# Mutating a nanobody against a Streptomyces peptidase inhibitor

Our target is a peptidase inhibitor from Streptomyces: MKRVRALRTKVGLISGATVFAGLGLGVTAAPAQAAAYSCPSGSICFYTKDDGGGDRCAWDGDDKDWRNGAIKCSWSADKKVRSVYNNGTSGKAVVYYNDSDYKDRKGCTTKGKKGNLAGTYTLRSHKWVNGC

Our starting nanobody, numbered sequentially along the chain, is: QVKLEESGGGLVQAGGSLRLSCAASGSTSSIDDIGWFRQAPGKEREFVADIDFKDGSTYYADSVKGRFTIYRDNYKNTVYLQMNSLKPEDTAVYYCNAYVEAEDESYWGQGTQVTVSS

Backbone model:
């Protein structure tokens, strides 16, 4: 199982899995950002704003509870998720859920797909699956 | 800045109904959605329902679908949560939450207690 990291990003800060690949986001000198939907290769990314903006959390594996464990998505308890990007490399889709332990399914995003979620709700778990 | 005031909580018997109100004031034209969360004693806060101000669409946690209805008063910047067929498991402090996308910020009310007796 790949080590999964969920990071909170703010405007002008470098964070997320790309911090370990040396890509510079968030700490650029200007508020001018890298393109929307910043997401490390191999990851599923979720965002607090439409169009891949705002704070981000990213994972390269499953996570049964975003609020604890090795990776925590610090904003996920208090903010709704507005957009998603599956930048995975395995060909798998990602199913995401409002509750921990893969309960209360809210949607699914296939490989390479990005966009705004159909609704305004919180998320707490996700897993990689062979198809929606 | 957005300020939220909840009201309508109280004690009710199982099977009963209650309506919560969330009145928004301040920069209310900037609000993109208003919703409800709840927190029972000893448990983490959980999502209940939300209404999107752009198109009026509503969203619910599975645990409340079919029993709770969220709706908006277009003239008062007030969002209501109609809670029917209440169960003891619905006992919690209910918080309303407003999201402002331009700020990427959420605003919270003070909470209102709902107690459902068996």
């Amino acid at each position: 199982m790949k080590r999964v990291r969920a990071l909170r990003t703010k405007v002008g800060l470098i964070s997320g899995a790309t911090v370990f690949a040396g890509l510079g986001l968030g700490v650029t000198a200007a508020p001018a950002q890298a393109a929307a939907y910043s997401c490390p290769s191999g990851s599923i990314c979720f965002y607090t704003k439409d169009d891949g903006g705002g704070d981000r959390c990213a994972w390269d594996g499953d996570d049964k509870d975003w609020r604890n464990g090795a990776i925590k998505c610090s904003w996920s308890a208090d903010k709704k998720v507005r957009s998603v990007y599956n930048n995975g490399t395995s060909g798998k889709a990602v199913v995401y859920y409002n509750d921990s332990d893969y309960k209360d399914r809210k949607g699914c995003t296939t490989k390479g797909k990005k966009g705004n979620l159909a609704g305004t709700y919180t998320l707490r778990s996700h897993k990689w699956v062979n198809g929606c | 800045q957005v300020k939220l005031e909840e009201s309508g909580g109280g004690l009710v018997q199982a099977g009963g109904s209650l309506r919560l109100s969330c009145a928004a004031s301040g920069s209310t034209s900037s609000i993109d959605d208003i919703g409800w969360f709840r927190q029972a004693p000893g448990k983490e806060r959980e999502f209940v329902a939300d209404i999107d101000f752009k198109d009026g669409s509503t969203y619910y946690a599975d645990s409340v679908k079919g029993r709770f209805t969220i709706y908006r008063d277009n003239y008062k910047n007030t969002v209501y949560l109609q809670m029917n067929s209440l169960k003891p498991e619905d006992t919690a402090v209910y918080y309303c939450n407003a999201y402002v996308e331009a700020e990427d910020e959420s605003y919270w009310g003070q909470g209102t207690q709902v107690t459902v007796s068996s």

Every structure and binding outcome here is computed, and none has been checked by experiment.

## G35R/Y59F

Our first candidate, G35R/Y59F, is predicted to bind far worse than the starting design, our initial reference. In the binder, G35 of CDR1 grazes target K80, while Y59 of CDR2 lies along target A118 to Y121 and hydrogen-bonds to the A118 backbone. Arginine brings bulk and positive charge near a lysine, and phenylalanine lacks the hydroxyl. Either could matter, and the candidate has no reliable pose to tell us which.

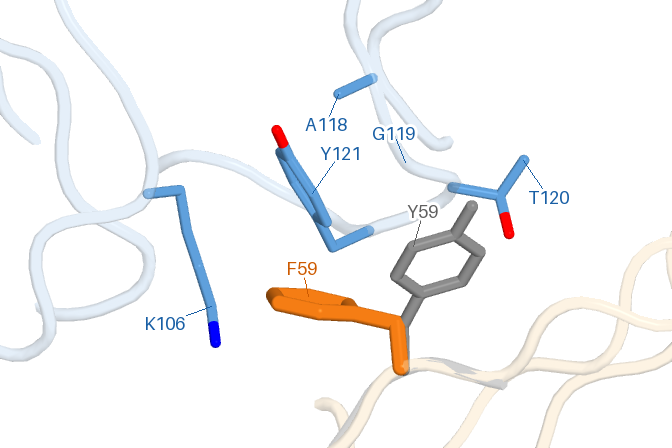
Y59F overlaid on the reference pose near target A118 to Y121, with the old side chain gray, the new one orange and target residues blue. Throughout, dashed lines are the polar contacts of just the one model drawn; the text follows the consensus of the predictions, so the two can differ.

## D33V

D33V is likely detrimental to binding, relative to the reference. The binder's D33, in CDR1, forms salt bridges with target K80 and R82 and rests against T120. Valine cannot pair with those charges, which probably explains why the model no longer places the binder with confidence.

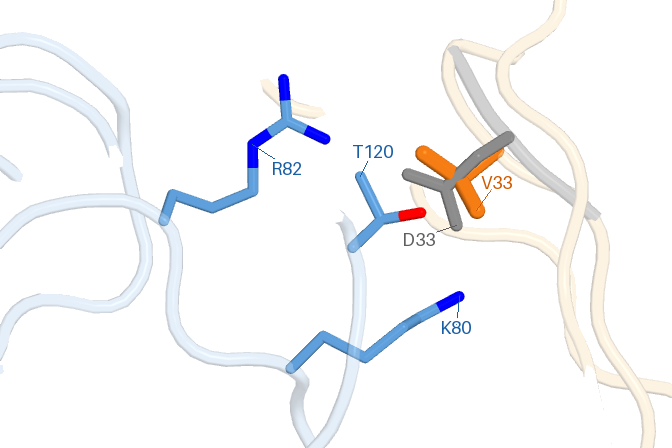
D33V overlaid on the reference pose, with target K80, R82 and T120.

## G35A

If we introduce G35A alone, predicted binding weakens sharply. We add just a methyl group near target K80, yet the pose becomes uncertain. Glycine's faint contact hardly explains this, so perhaps space is tight or the backbone needs glycine.

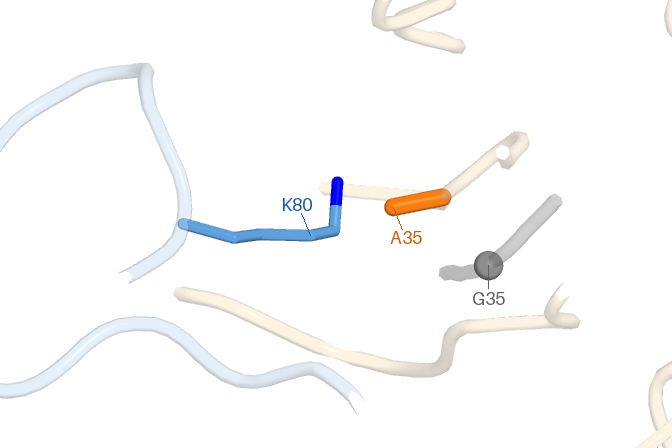
G35A beside target K80.

## D52L/E101Q

Once D52L/E101Q is made, the modelled interaction is greatly strengthened. In CDR2, leucine settles against target T120, which aspartate only brushed. In CDR3, E101 sat uncomfortably close to the target's negative D50. Glutamine keeps the contacts with target K49 and D50 and adds a hydrogen bond to D50, plausibly turning repulsion into attraction.

The gain comes despite some losses, including the salt bridge from binder K54 to target D50. We cannot divide the credit between the mutations, and both enter the new reference.

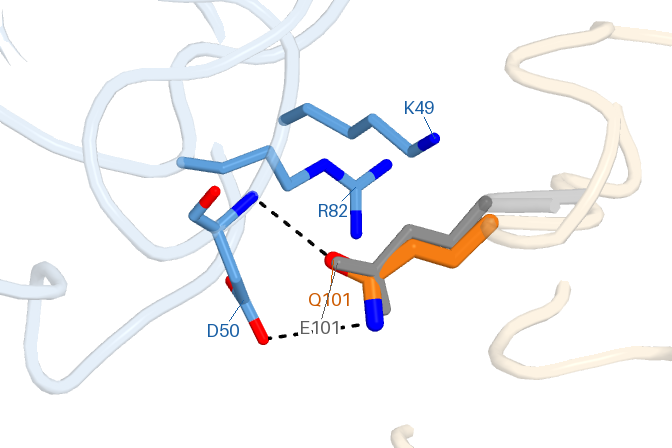
E101Q with target K49, D50 and R82.

## D104E

It would seem that D104E leaves predicted affinity much lower. The binder's D104, in CDR3, leans on target K49, near the like charge of target D55. Glutamate keeps the charge but reaches farther, and no dependable pose emerges. Length may be the problem.

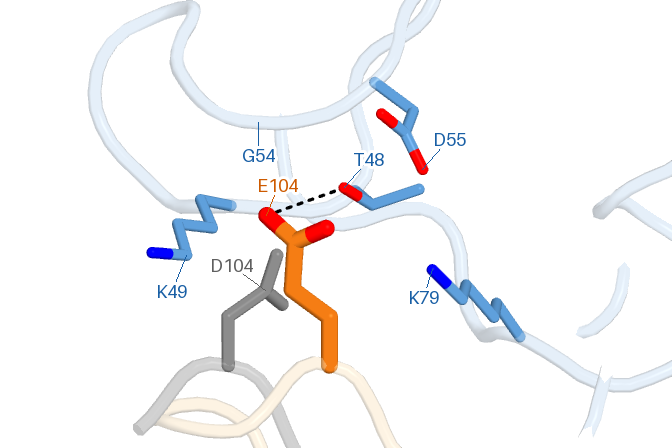
D104E near target K49, D55 and K79.

## D104K/S106H

D104K/S106H is worth a look, because it severely impairs predicted binding. Lysine could in principle pair with target D55, but it is long and could repel target K49. Histidine enlarges a CDR3 serine that only skims target D78. The model finds no convincing arrangement, and we cannot single out either mutation.

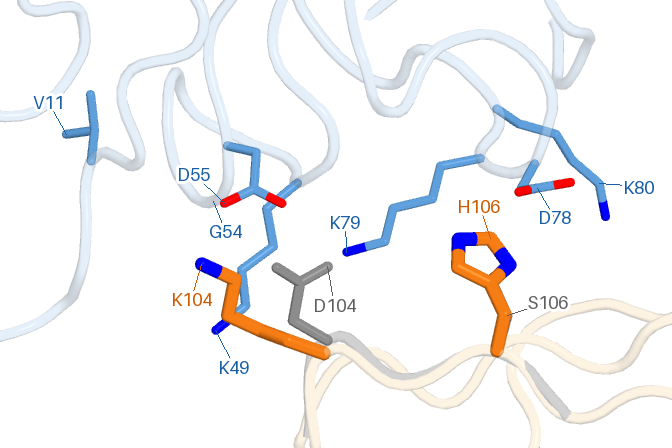
D104K/S106H overlaid on the reference pose, near target K49, D55, D78 and K79.

## S106P

Against our target, the S106P candidate is a better predicted binder than the reference. Proline trades serine's glancing contact with target D78 for a seat against K79. The binder's CDR3 backbone also gains hydrogen bonds, from Q101 and E103 to target K49 and from D104 to target K79, although some packing by binder Q101 and D104 is lost. Proline restricts the backbone, so it may hold the loop in a useful shape. We carry it forward.

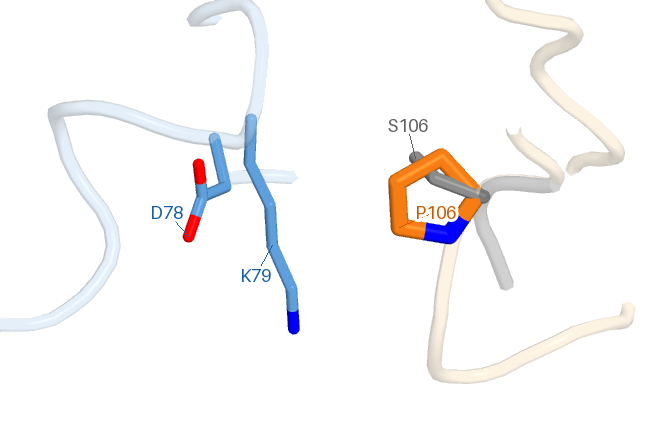
S106P with target D78 and K79.

## Y99F

Y99F is likely beneficial for binding, compared with our updated reference. The CDR3 tyrosine rests on target R82, whereas phenylalanine touches both R82 and K49, and binder Q101 regains its packing against target D50. Shedding the hydroxyl may let the ring fit more snugly between these long side chains. Y99F joins the reference.

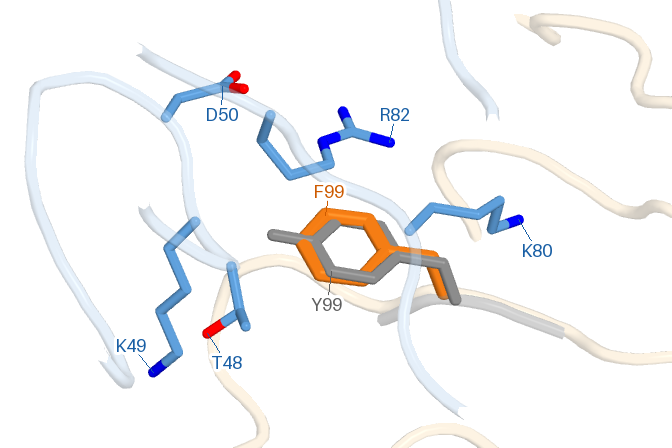
Y99F among target K49, D50, K80 and R82.

## L52H

If L52H goes into the binder, predicted binding stays about the same. By now L52 only grazes target T120, and histidine makes no lasting contact. This CDR2 position appears to contribute little here, and we keep leucine.

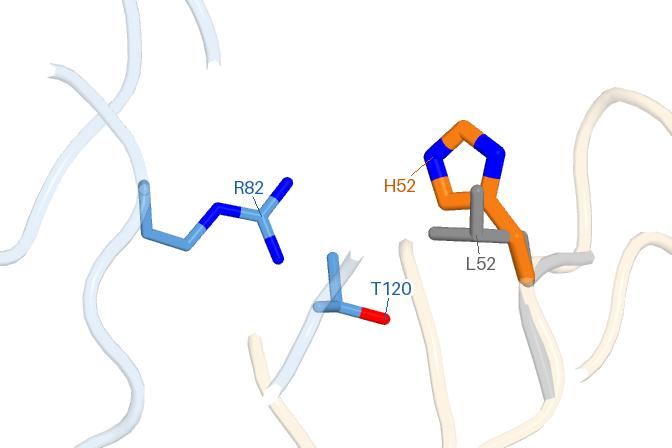
L52H near target R82 and T120.

## G35L

Once G35L is made, the modelled interaction is badly undermined, with no trustworthy pose. Binder G35 has no persistent target contact in this reference, so lost contacts are not the explanation. Alongside alanine and the arginine-containing candidate, leucine suggests that this position has trouble accommodating any side chain.

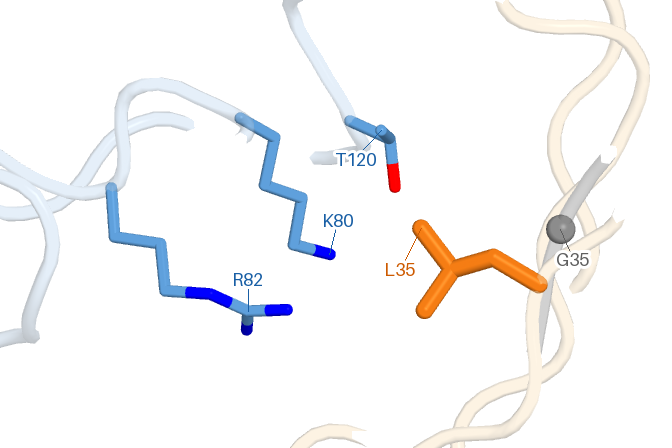
G35L with target K80, R82 and T120.

## D104Q

D104Q appears to leave computed affinity far lower. The binder's D104 now forms a salt bridge with target K49, along with its backbone hydrogen bond to K79. Glutamine gives up the charge, and the pose becomes unreliable. But remember that glutamate kept the charge and also fared poorly, so aspartate's short reach probably matters.

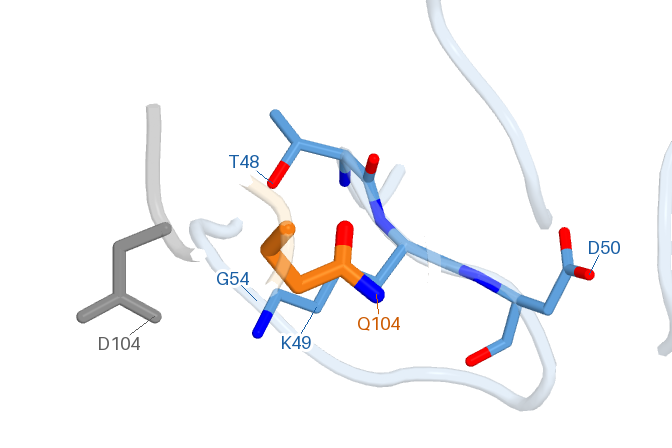
D104Q overlaid on the reference pose, near target T48, K49 and D50.

## D50V/Y59Q

D50V/Y59Q deserves a look, since it greatly reduces predicted binding. The binder's D50, in CDR2, makes a salt bridge with target K80 and a hydrogen bond to T120, and valine's side chain can make neither. Glutamine at binder position 59 removes the ring that covers target A118, G119 and Y121. Either loss could account for the unsettled pose.

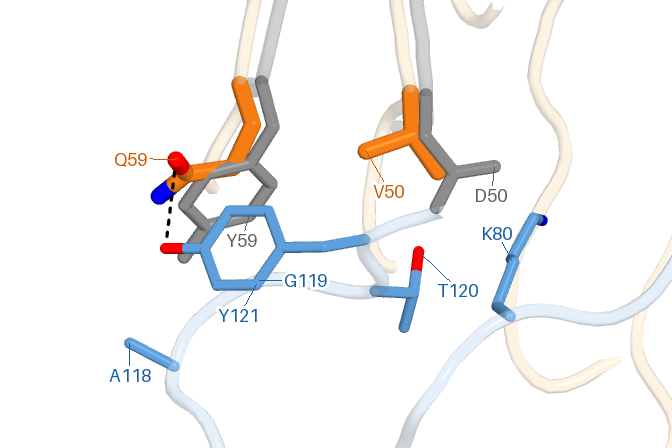
D50V/Y59Q with target K80 and A118 to Y121.

## N97D

As for N97D, this candidate is predicted to bind about as well as the reference. At the base of CDR3, a hydrogen bond to target K80 becomes a salt bridge. Why no gain? Binder D33 and D50 already pair with that lysine, so further negative charge may add little. We retain asparagine.

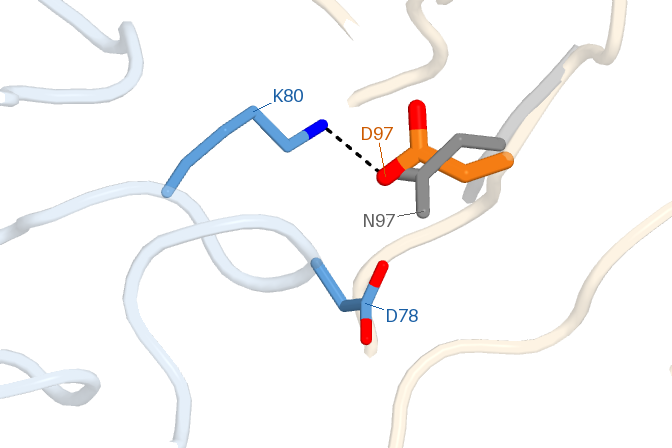
N97D with target D78 and K80.

## D50E

D50E is likely very detrimental to binding, relative to the reference. Glutamate preserves the binder's charge, yet the model cannot settle on a pose. Presumably the longer side chain cannot engage target K80 and T120 together as aspartate does.

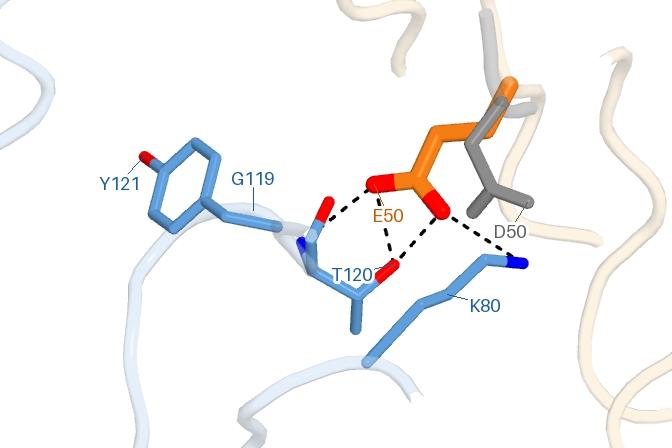
Binder mutation D50E with target K80 and G119 to Y121.

## Y59Q/D104E

If we introduce Y59Q/D104E, predicted binding falls steeply and the pose is again uncertain. We remove the ring beside target A118, G119 and Y121, and lengthen the acid that pairs with target K49. D104E was already damaging alone in an earlier reference, so we learn little about Y59Q itself.

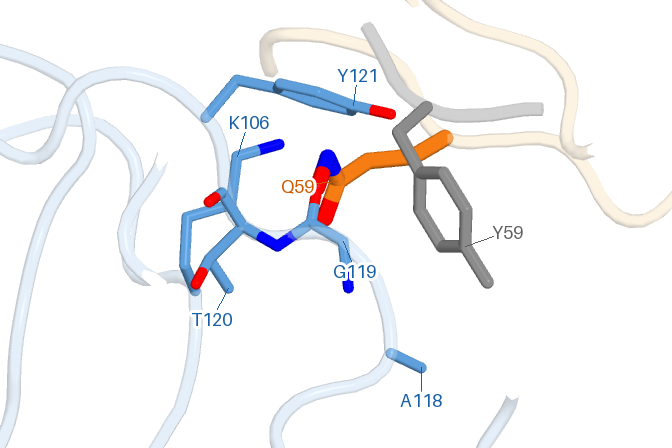
Y59Q with target K106 and A118 to Y121.

## E105Q

With E105Q in place, the modelled interaction is much weaker. The binder's E105, in CDR3, forms a salt bridge with target K79 while sitting near the negative target D55. Glutamine removes that repulsion but scarcely reaches K79. The salt bridge seems to be worth more than the repulsion costs, and we keep glutamate.

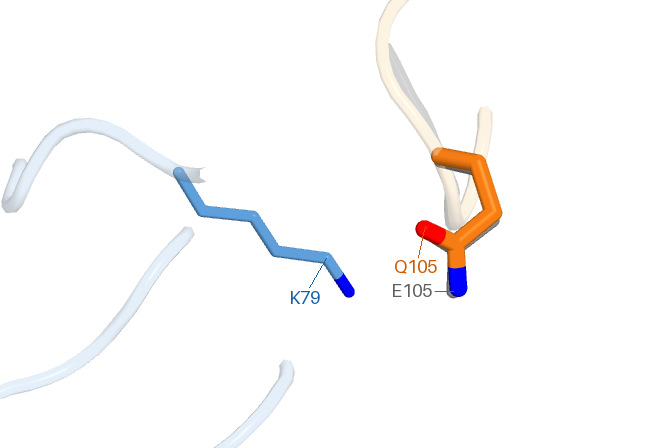
E105Q beside target K79.

## What this target wants

Our best design carries D52L/Y99F/E101Q/S106P. It has a confidently modelled interface and is predicted to bind far better than the starting nanobody.

Here is its sequence: QVKLEESGGGLVQAGGSLRLSCAASGSTSSIDDIGWFRQAPGKEREFVADILFKDGSTYYADSVKGRFTIYRDNYKNTVYLQMNSLKPEDTAVYYCNAFVQAEDEPYWGQGTQVTVSS

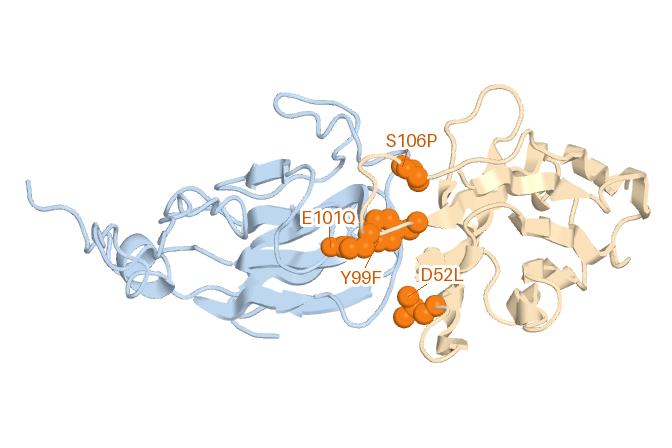
The final complex, with the target pale blue, the binder pale orange and the mutated side chains as orange spheres.

The predictions favor binder acids facing the target's basic residues: D33 for K80 and R82, D50 for K80, D104 for K49, and E105 for K79. At binder positions 50 and 104, they specifically favor the short aspartate.

Elsewhere in CDR3, they favor phenylalanine at 99 against target K49 and R82, and proline at 106 against target K79. Neutral glutamine at 101 appears to suit the target's D50, though it was only tested together with D52L.

Binder Y59 covers the target loop around A118 and seems worth keeping, although it was never mutated alone. The framework contributes untested contacts too, with F37 and F47 against target T122, E44 paired with target R124, and R45 with target D78.

The predictions leave room for leucine or histidine at binder position 52, and asparagine or aspartate at 97. They argue against adding a side chain at 35, lengthening the aspartates at 50 and 104, or neutralizing the acids at 33, 104 and 105.